# Minibinder variants against a bacterial nitroreductase domain-containing protein

The target is a nitroreductase domain-containing protein from bacteria.

Target sequence: MPLIVAVQDPATVRQLSHMNAQVIGNDSDPYYGAPTVLVILAERSRRTYLLDGAAVMTTLVNAAHAVGLGSCWIHRAKEMFESEEGKALLQKWGIEGDYEGIGQVILGYPAGPAPEPAPRKENYVIRV

Starting minibinder: MVPTKKELKELKKLARKLGEMEFAAYALKLLMNLGFSKVEILILITFVFLGADDDDIIEYFSN

Co-folded model of the target and the binder:
């Protein structure tokens, strides 16, 4: 089962934001001032860990919509937690083992109007 | 806040009966009245849908 780390401490949120931005050499806030970040980590020893992590991410985003929290899937978790600072955070959090950062979900902006669906590819469902 | 085993049993029973969105709406109302925050409720219903064990869920909320 992947881990969900709920980060609500503002200093830690800012630290994560800076770490995420540094992956691409950016100085913008990739969390858009969100007060809560959920970090999803999965253990590499599990054969399906990437799929398990993606399932947790998708479930969280759907559940956030259902409870009326704005949410957004944020990338670059793998690179963040491969860094020395990221490894130190995992140690600080008491997380042992070979965990990979799967993704992050930021929470706390109101749900906006639903975006228009993108057009679907023709024949994106193939029956055999 | 820490869910009880009785609360988890009831939530899991309803999750099997309802669709994800219907369950989340019901769980939100129920758990807000019990004093859980929206973020706590979000994480709790996510664990229910992922099939996490009751003891693991209780441990998560106890730390």
């Amino acid at each position: 089962m992947p881990l969900i780390v709920a980060v609500q401490d503002p200093a830690t949120v800012r630290q994560l934001s800076h770490m995420n931005a540094q992956v691409i050499g950016n100085d913008s806030d990739p969390y858009y001032g969100a007060p809560t970040v959920l970090v999803i980590l999965a253990e590499r020893s599990r054969r399906t860990y990437l799929l398990d992590g993606a399932a947790v991410m998708t479930t969280l985003v759907n559940a956030a919509h259902a409870v009326g929290l704005g949410s957004c899937w944020i990338h670059r978790a793998k690179e963040m937690f491969e860094s020395e600072e990221g490894k130190a955070l995992l140690q600080k959090w008491g997380i042992e083992g070979d965990y990979e950062g799967i993704g992050q979900v930021i929470l706390g902006y109101p749900a906006g109007p639903a975006p228009e669906p993108a057009p679907r590819k023709e024949n994106y469902v193939i029956r055999v | 806040m820490v869910p009880t085993k009785k609360e988890l049993k009831e939530l899991k029973k309803l999750a099997r009966k309802l669709g994800e969105m219907e369950f989340a709406a019901y769980a939100l109302k129920l758990l807000m009245n019990l004093g859980f925050s929206k973020v706590e409720i979000l994480i709790l219903i996510t664990f229910v849908f992922l099939g996490a064990d009751d003891d693991d869920i209780i441990e998560y909320f106890s730390n």

Every structure and binding outcome here is a computed prediction, and nothing has been measured.

## 1. Mutant L28A/L50H

If the starting design acquires L28A/L50H, which way does binding move?

Sharply upward, by prediction, and this mutant becomes the current lead. Leu50, on binder helix 3, touches target Met1 and Val56. His50 keeps both and adds hydrogen bonds to target Thr59 and the Ala55 backbone, which a leucine side chain cannot make. On binder helix 2, Ala28 only grazes target Val67, where Leu28 rested, while binder Glu20 gains hydrogen bonds to target Thr59 and Asn62. The new polar contacts plausibly help, though this mutant cannot separate the two edits.

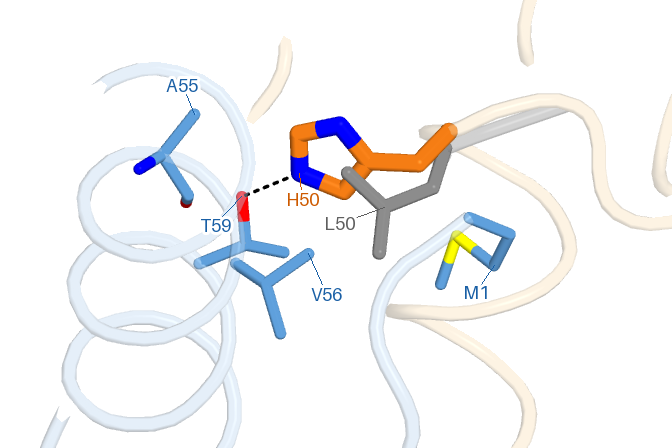
L50H is shown with the old side chain gray, the new one orange, and target Met1, Ala55, Val56 and Thr59 blue. Here and below, any dashes link polar atoms that lie close in one sampled model; only those that persist from model to model count as bonds in the text.

## 2. Mutant A24I

Does A24I improve, impair or maintain binding?

It is predicted to improve binding, and it joins the current lead. Ala24, on binder helix 2, hardly reaches target Ala63 and Ala66, whereas Ile24 settles against target Asn62 and Ala63. The larger hydrophobic side chain probably fills spare room, outweighing the loss of the binder's hydrogen bonds to target Asn62 and Ala55.

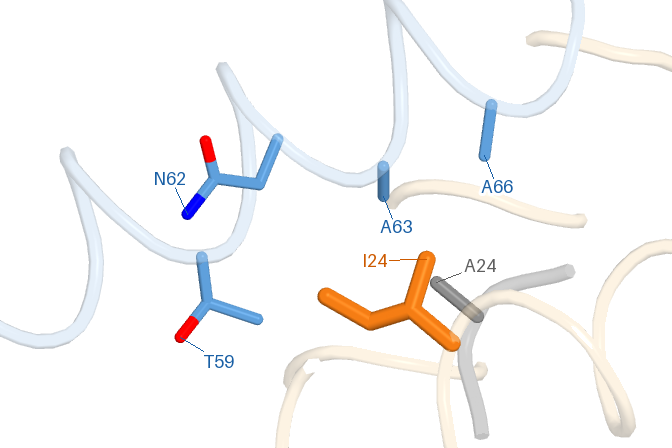
A24I is shown beside target Thr59, Asn62, Ala63 and Ala66.

## 3. Mutant L42F/H50L

Does the binder hold the target better with L42F/H50L?

No, predicted binding is far worse. In the current lead, Leu42 on helix 3 nestles among target Ala63, Ala64, Val67 and Leu107, and binder His50 hydrogen-bonds to target Thr59. The mutant cannot be placed reliably on the target, so crowding by phenylalanine and loss of that bond are only possible explanations.

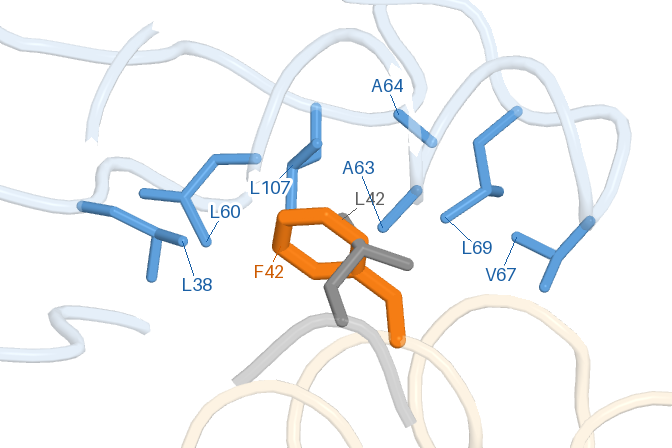
L42F is shown with target Leu60, Ala63, Ala64, Val67 and Leu107.

## 4. Mutant F47M

Would you keep F47M or drop it?

Either would do, since predicted binding hardly shifts, and the current lead retains Phe47. This helix 3 residue touches target Met1 and Ile4, while methionine reaches only Met1. The ring's contact with Ile4 therefore seems dispensable.

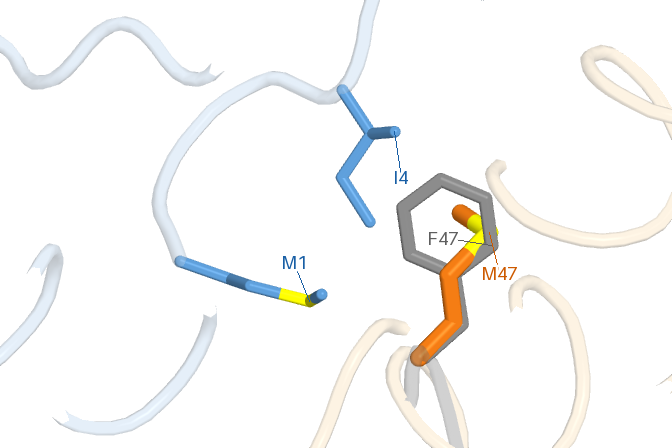
F47M is shown beside target Met1 and Ile4.

## 5. Mutant H50Y

Does H50Y push affinity up or down?

Down, according to the prediction, so the binder keeps His50. Tyrosine preserves the contacts with target Met1, Ala55, Val56 and Thr59, including the Thr59 hydrogen bond, and adds a bond to the Ala55 backbone. The contacts do not explain the decline.

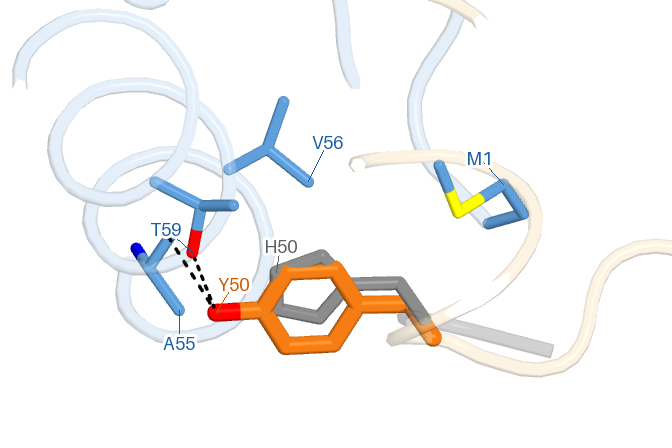
H50Y is shown with target Met1, Ala55, Val56 and Thr59.

## 6. Mutant I41W/T46S

What does I41W/T46S do to complex formation?

It is predicted to be strongly disfavoured, and neither edit is kept. On binder helix 3, Trp41 retains isoleucine's contact with target Val67 and also reaches Ala63. Binder Thr46 touches target Ile4, Val56, Thr59 and Leu60, but serine keeps only Leu60. Losing threonine's methyl group may leave a gap, although the bulky tryptophan could also contribute.

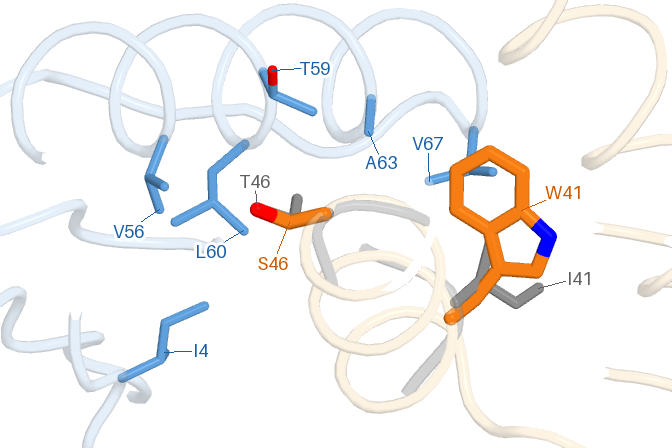
I41W/T46S is shown with target Ile4, Val56, Thr59, Leu60, Ala63 and Val67.

## 7. Mutant H50A/A52K

Suppose the current lead acquires H50A/A52K: where does binding go?

Steeply downward, by prediction, so the pair is dropped. Binder Ala50 touches only target Met1, giving up Ala55, Val56 and the Thr59 hydrogen bond. Binder position 52, in a loop, touches target Met1 as either alanine or lysine. The lost histidine contacts seem the likelier cause, but the added charge cannot be excluded.

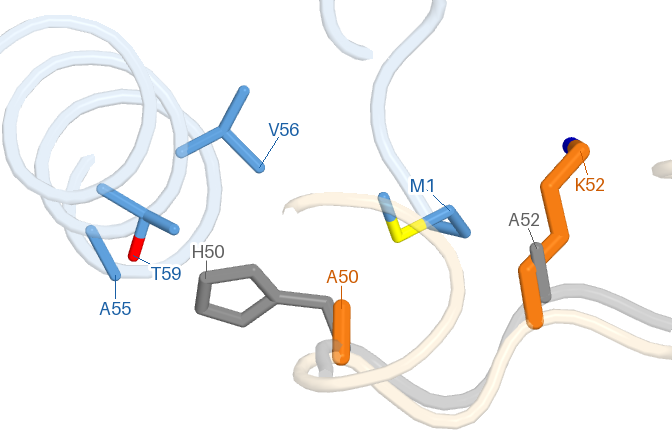
H50A/A52K is shown with target Met1, Ala55, Val56 and Thr59.

## 8. Mutant K38S/H50F

Is K38S/H50F likely to improve, impair or maintain binding?

It is expected to impair binding greatly, and the current lead stands. Lys38, on binder helix 3, hydrogen-bonds to the backbone of target Val67. Serine still touches target Val67 and Leu69 but lacks that bond. Likewise, binder Phe50 keeps histidine's neighbours but cannot hydrogen-bond to target Thr59. This suggests that packing alone is insufficient at one or both sites.

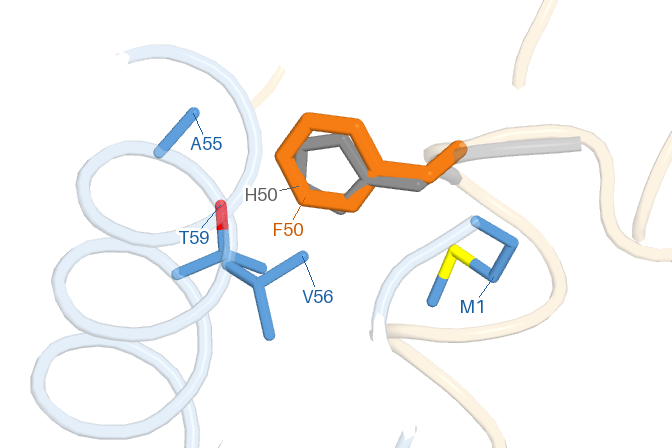
H50F is shown beside target Met1, Ala55, Val56 and Thr59.

## 9. Mutant K38I/T46I

Is binding better with K38I/T46I?

No, it is computed to be far worse, and both edits are discarded. Binder Ile38 keeps target Leu69 but loses both packing and hydrogen bonding with Val67. Binder Ile46 touches the same target residues as threonine, while binder Val39, Ile41 and Ile43 lose contacts. The missing bond or the extra bulk may alter how helix 3 sits.

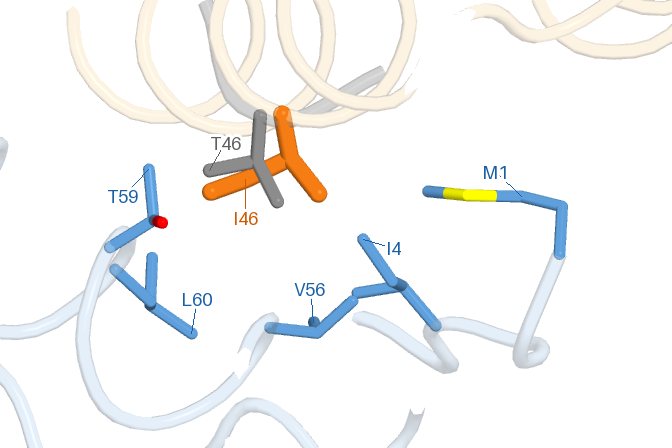
T46I is shown with target Ile4, Val56, Thr59 and Leu60.

## 10. Mutant K38R/H50N

Should K38R/H50N be kept or dropped?

Drop it, because predicted binding suffers badly. Binder Arg38 stays against target Val67 and Leu69 without lysine's backbone hydrogen bond. Binder Asn50 still bonds to target Thr59 but loses histidine's packing against Ala55 and Thr59. A hydrogen bond may not replace the ring's fit, though either edit could be responsible.

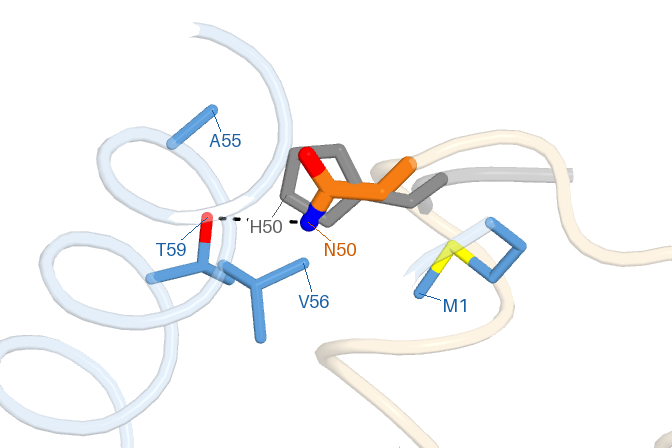
H50N is shown with target Met1, Ala55, Val56 and Thr59.

## 11. Mutant H50L

Which way does H50L move affinity?

Predicted affinity goes down, so the binder again keeps His50. Leucine touches target Met1, Ala55 and Val56 but loses Thr59 entirely. Binder Glu20 also loses its hydrogen bond to that threonine, and binder Thr46 parts from target Ile4. This lone reversal supports a contribution from histidine in the first mutant, probably by suiting a polar spot in hydrophobic surroundings.

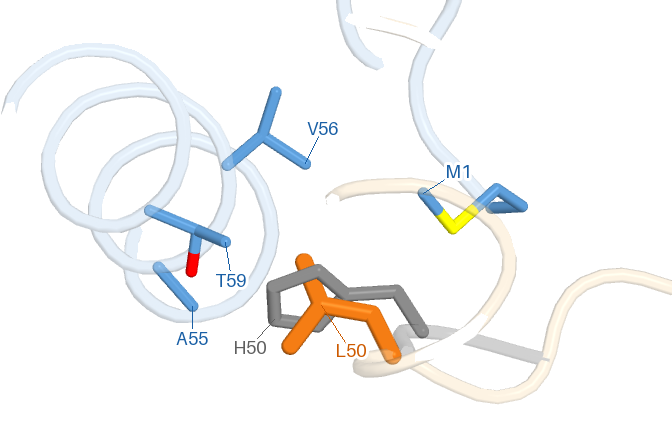
H50L is shown beside target Met1, Ala55, Val56 and Thr59.

## 12. Mutant L42R/I43L

How does L42R/I43L affect complex formation?

The complex is predicted to be strongly disfavoured, leaving the current lead unchanged. Binder Leu42 lies against target Ala63, Ala64, Val67 and Leu107, and its neighbour Ile43 against target Ile4 and Leu38. No trustworthy bound arrangement emerges for the mutant. Burying arginine's charge in this nonpolar patch would probably be costly, but its effect is not isolated.

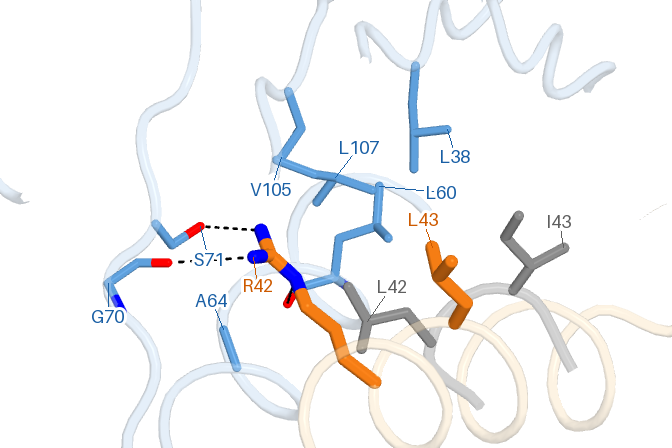
L42R/I43L is shown with target Leu38, Leu60, Ala64 and Leu107.

## 13. Mutant L42V/F47V

If the current lead takes on L42V/F47V, which way does binding move?

Upward, by prediction, and this mutant becomes the current lead. Binder Val42 keeps target Ala63 and Ala64, gains Leu60, and releases Val67 and Leu107. Binder Val47 keeps target Met1 but leaves Ile4, and binder Tyr60 loses its hydrogen bond to the Ile4 backbone. Smaller side chains may let helix 3 sit more comfortably, but the contacts give no clear explanation and neither edit can take sole credit.

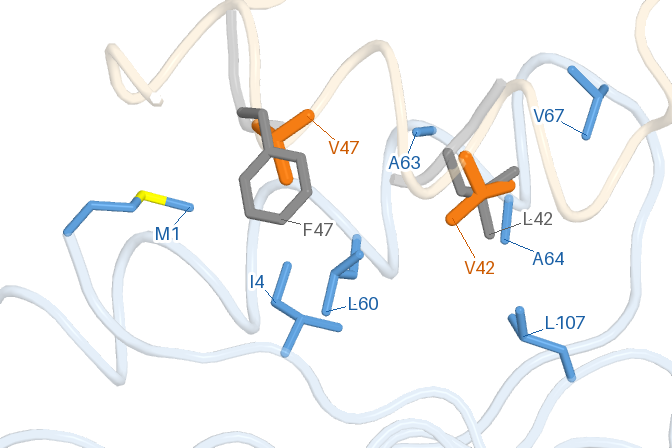
L42V/F47V is shown with target Met1, Ile4, Leu60, Ala63, Ala64, Val67 and Leu107.

## 14. Mutant I43F

Would I43F strengthen, weaken or preserve binding?

It is predicted to weaken binding greatly and is not kept. Binder Ile43 rests on target Leu38, whereas phenylalanine touches target Ile4 instead. The rigid ring probably fits poorly in the space that the branched side chain occupies.

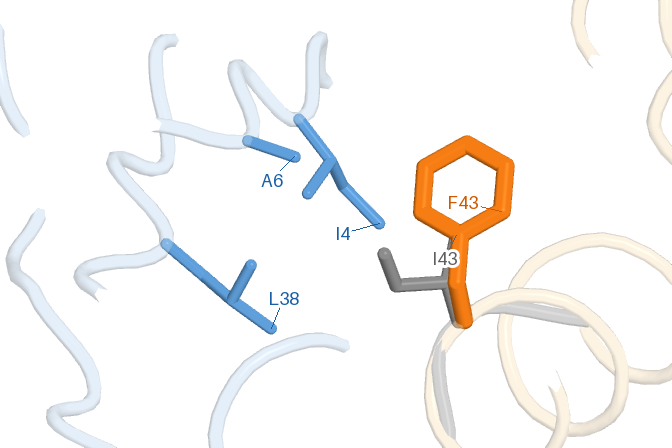
I43F is shown beside target Ile4, Ala6 and Leu38.

## 15. Mutant M21S/I41V

Does the binder do better with M21S/I41V?

No, modelled binding is about the same, and the current lead stays. On binder helix 2, Ser21 gives up methionine's contact with target Asn62. Binder Val41 touches target Val67 just as isoleucine does. Both positions appear to tolerate a smaller side chain.

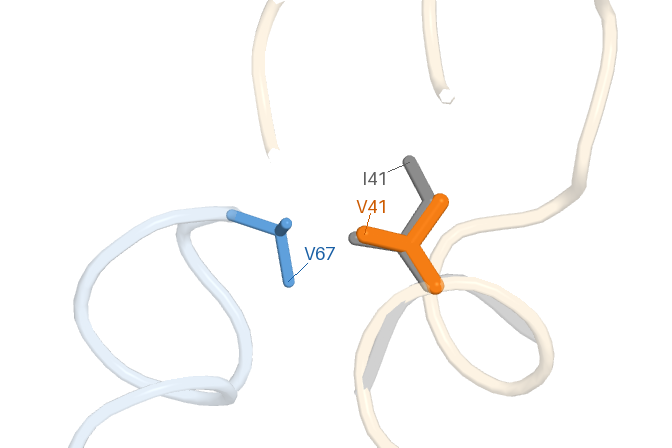
I41V is shown beside target Val67.

## 16. Mutant K38R/I41H

Would you carry K38R/I41H forward or drop it?

Drop it, as predicted binding falls. Here binder Arg38 preserves lysine's contacts, including the hydrogen bond to the target's Val67 backbone, and binder His41 still touches that valine. The contacts do not account for the loss, though polar histidine may suit a valine neighbour less well than isoleucine does.

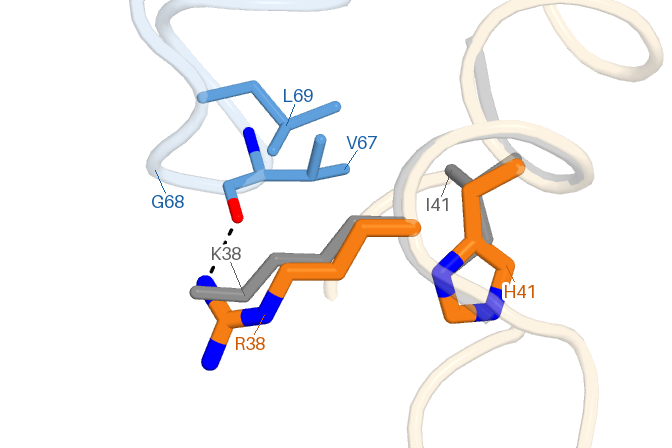
K38R/I41H is shown with target Val67, Gly68 and Leu69.

## 17. Mutant I45Q/Y60W

What is the outlook for complex formation with I45Q/Y60W?

It is predicted to be disfavoured, so neither edit is adopted. Ile45, on binder helix 3, sits against target Ala63, which glutamine only brushes. On binder helix 4, Trp60 touches target Ala6 as tyrosine does. Weaker hydrophobic packing at binder position 45 is a plausible cause, though the larger ring may also matter.

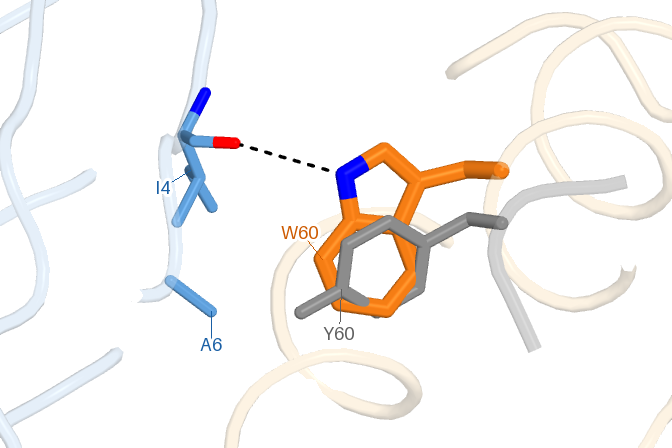
Y60W is shown beside target Ile4 and Ala6.

## The final design and what this target wants

The best design is mutant 13, which carries A24I/L28A/L42V/F47V/L50H relative to the start. It is predicted to bind far better than the starting design, with a confidently modelled interface.

Final sequence: MVPTKKELKELKKLARKLGEMEFIAYAAKLLMNLGFSKVEIVILITVVFHGADDDDIIEYFSN

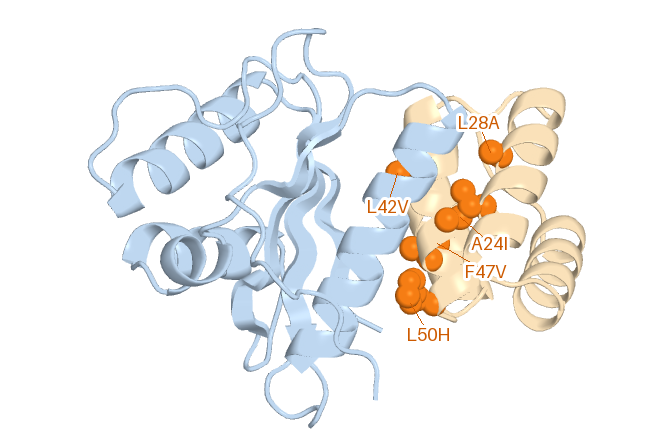
The final complex is shown with the target pale blue, the binder pale orange, and side chains that differ from the start as orange spheres.

The predictions favour a binder whose helix 3 lays compact, mostly hydrophobic side chains against the target, with a hydrogen bond near each end. At one end, binder Lys38 bonds to the backbone of target Val67. At the other, binder His50 bonds to target Thr59 and packs against Met1, Ala55 and Val56. Every mutant replacing either residue fares worse, though only His50 is tested alone.

Between them, the favoured binder has Val42 against target Leu60, Ala63 and Ala64, Ile43 against target Leu38, Ile45 against target Ala63, and Thr46 among target Ile4, Val56, Thr59 and Leu60. The gain with binder Val42 is seen only together with Val47. Binder helix 2 adds Ile24 against target Asn62 and Ala63, and a hydrogen bond from its Glu20 to target Thr59. Binder positions 21, 41 and 47 accept some smaller side chains.

The predictions argue against phenylalanine at binder position 43 and tyrosine or leucine at 50. Less directly, paired edits warn against bulk or charge at 42, serine or isoleucine at 46, and polar residues at 41 or 45.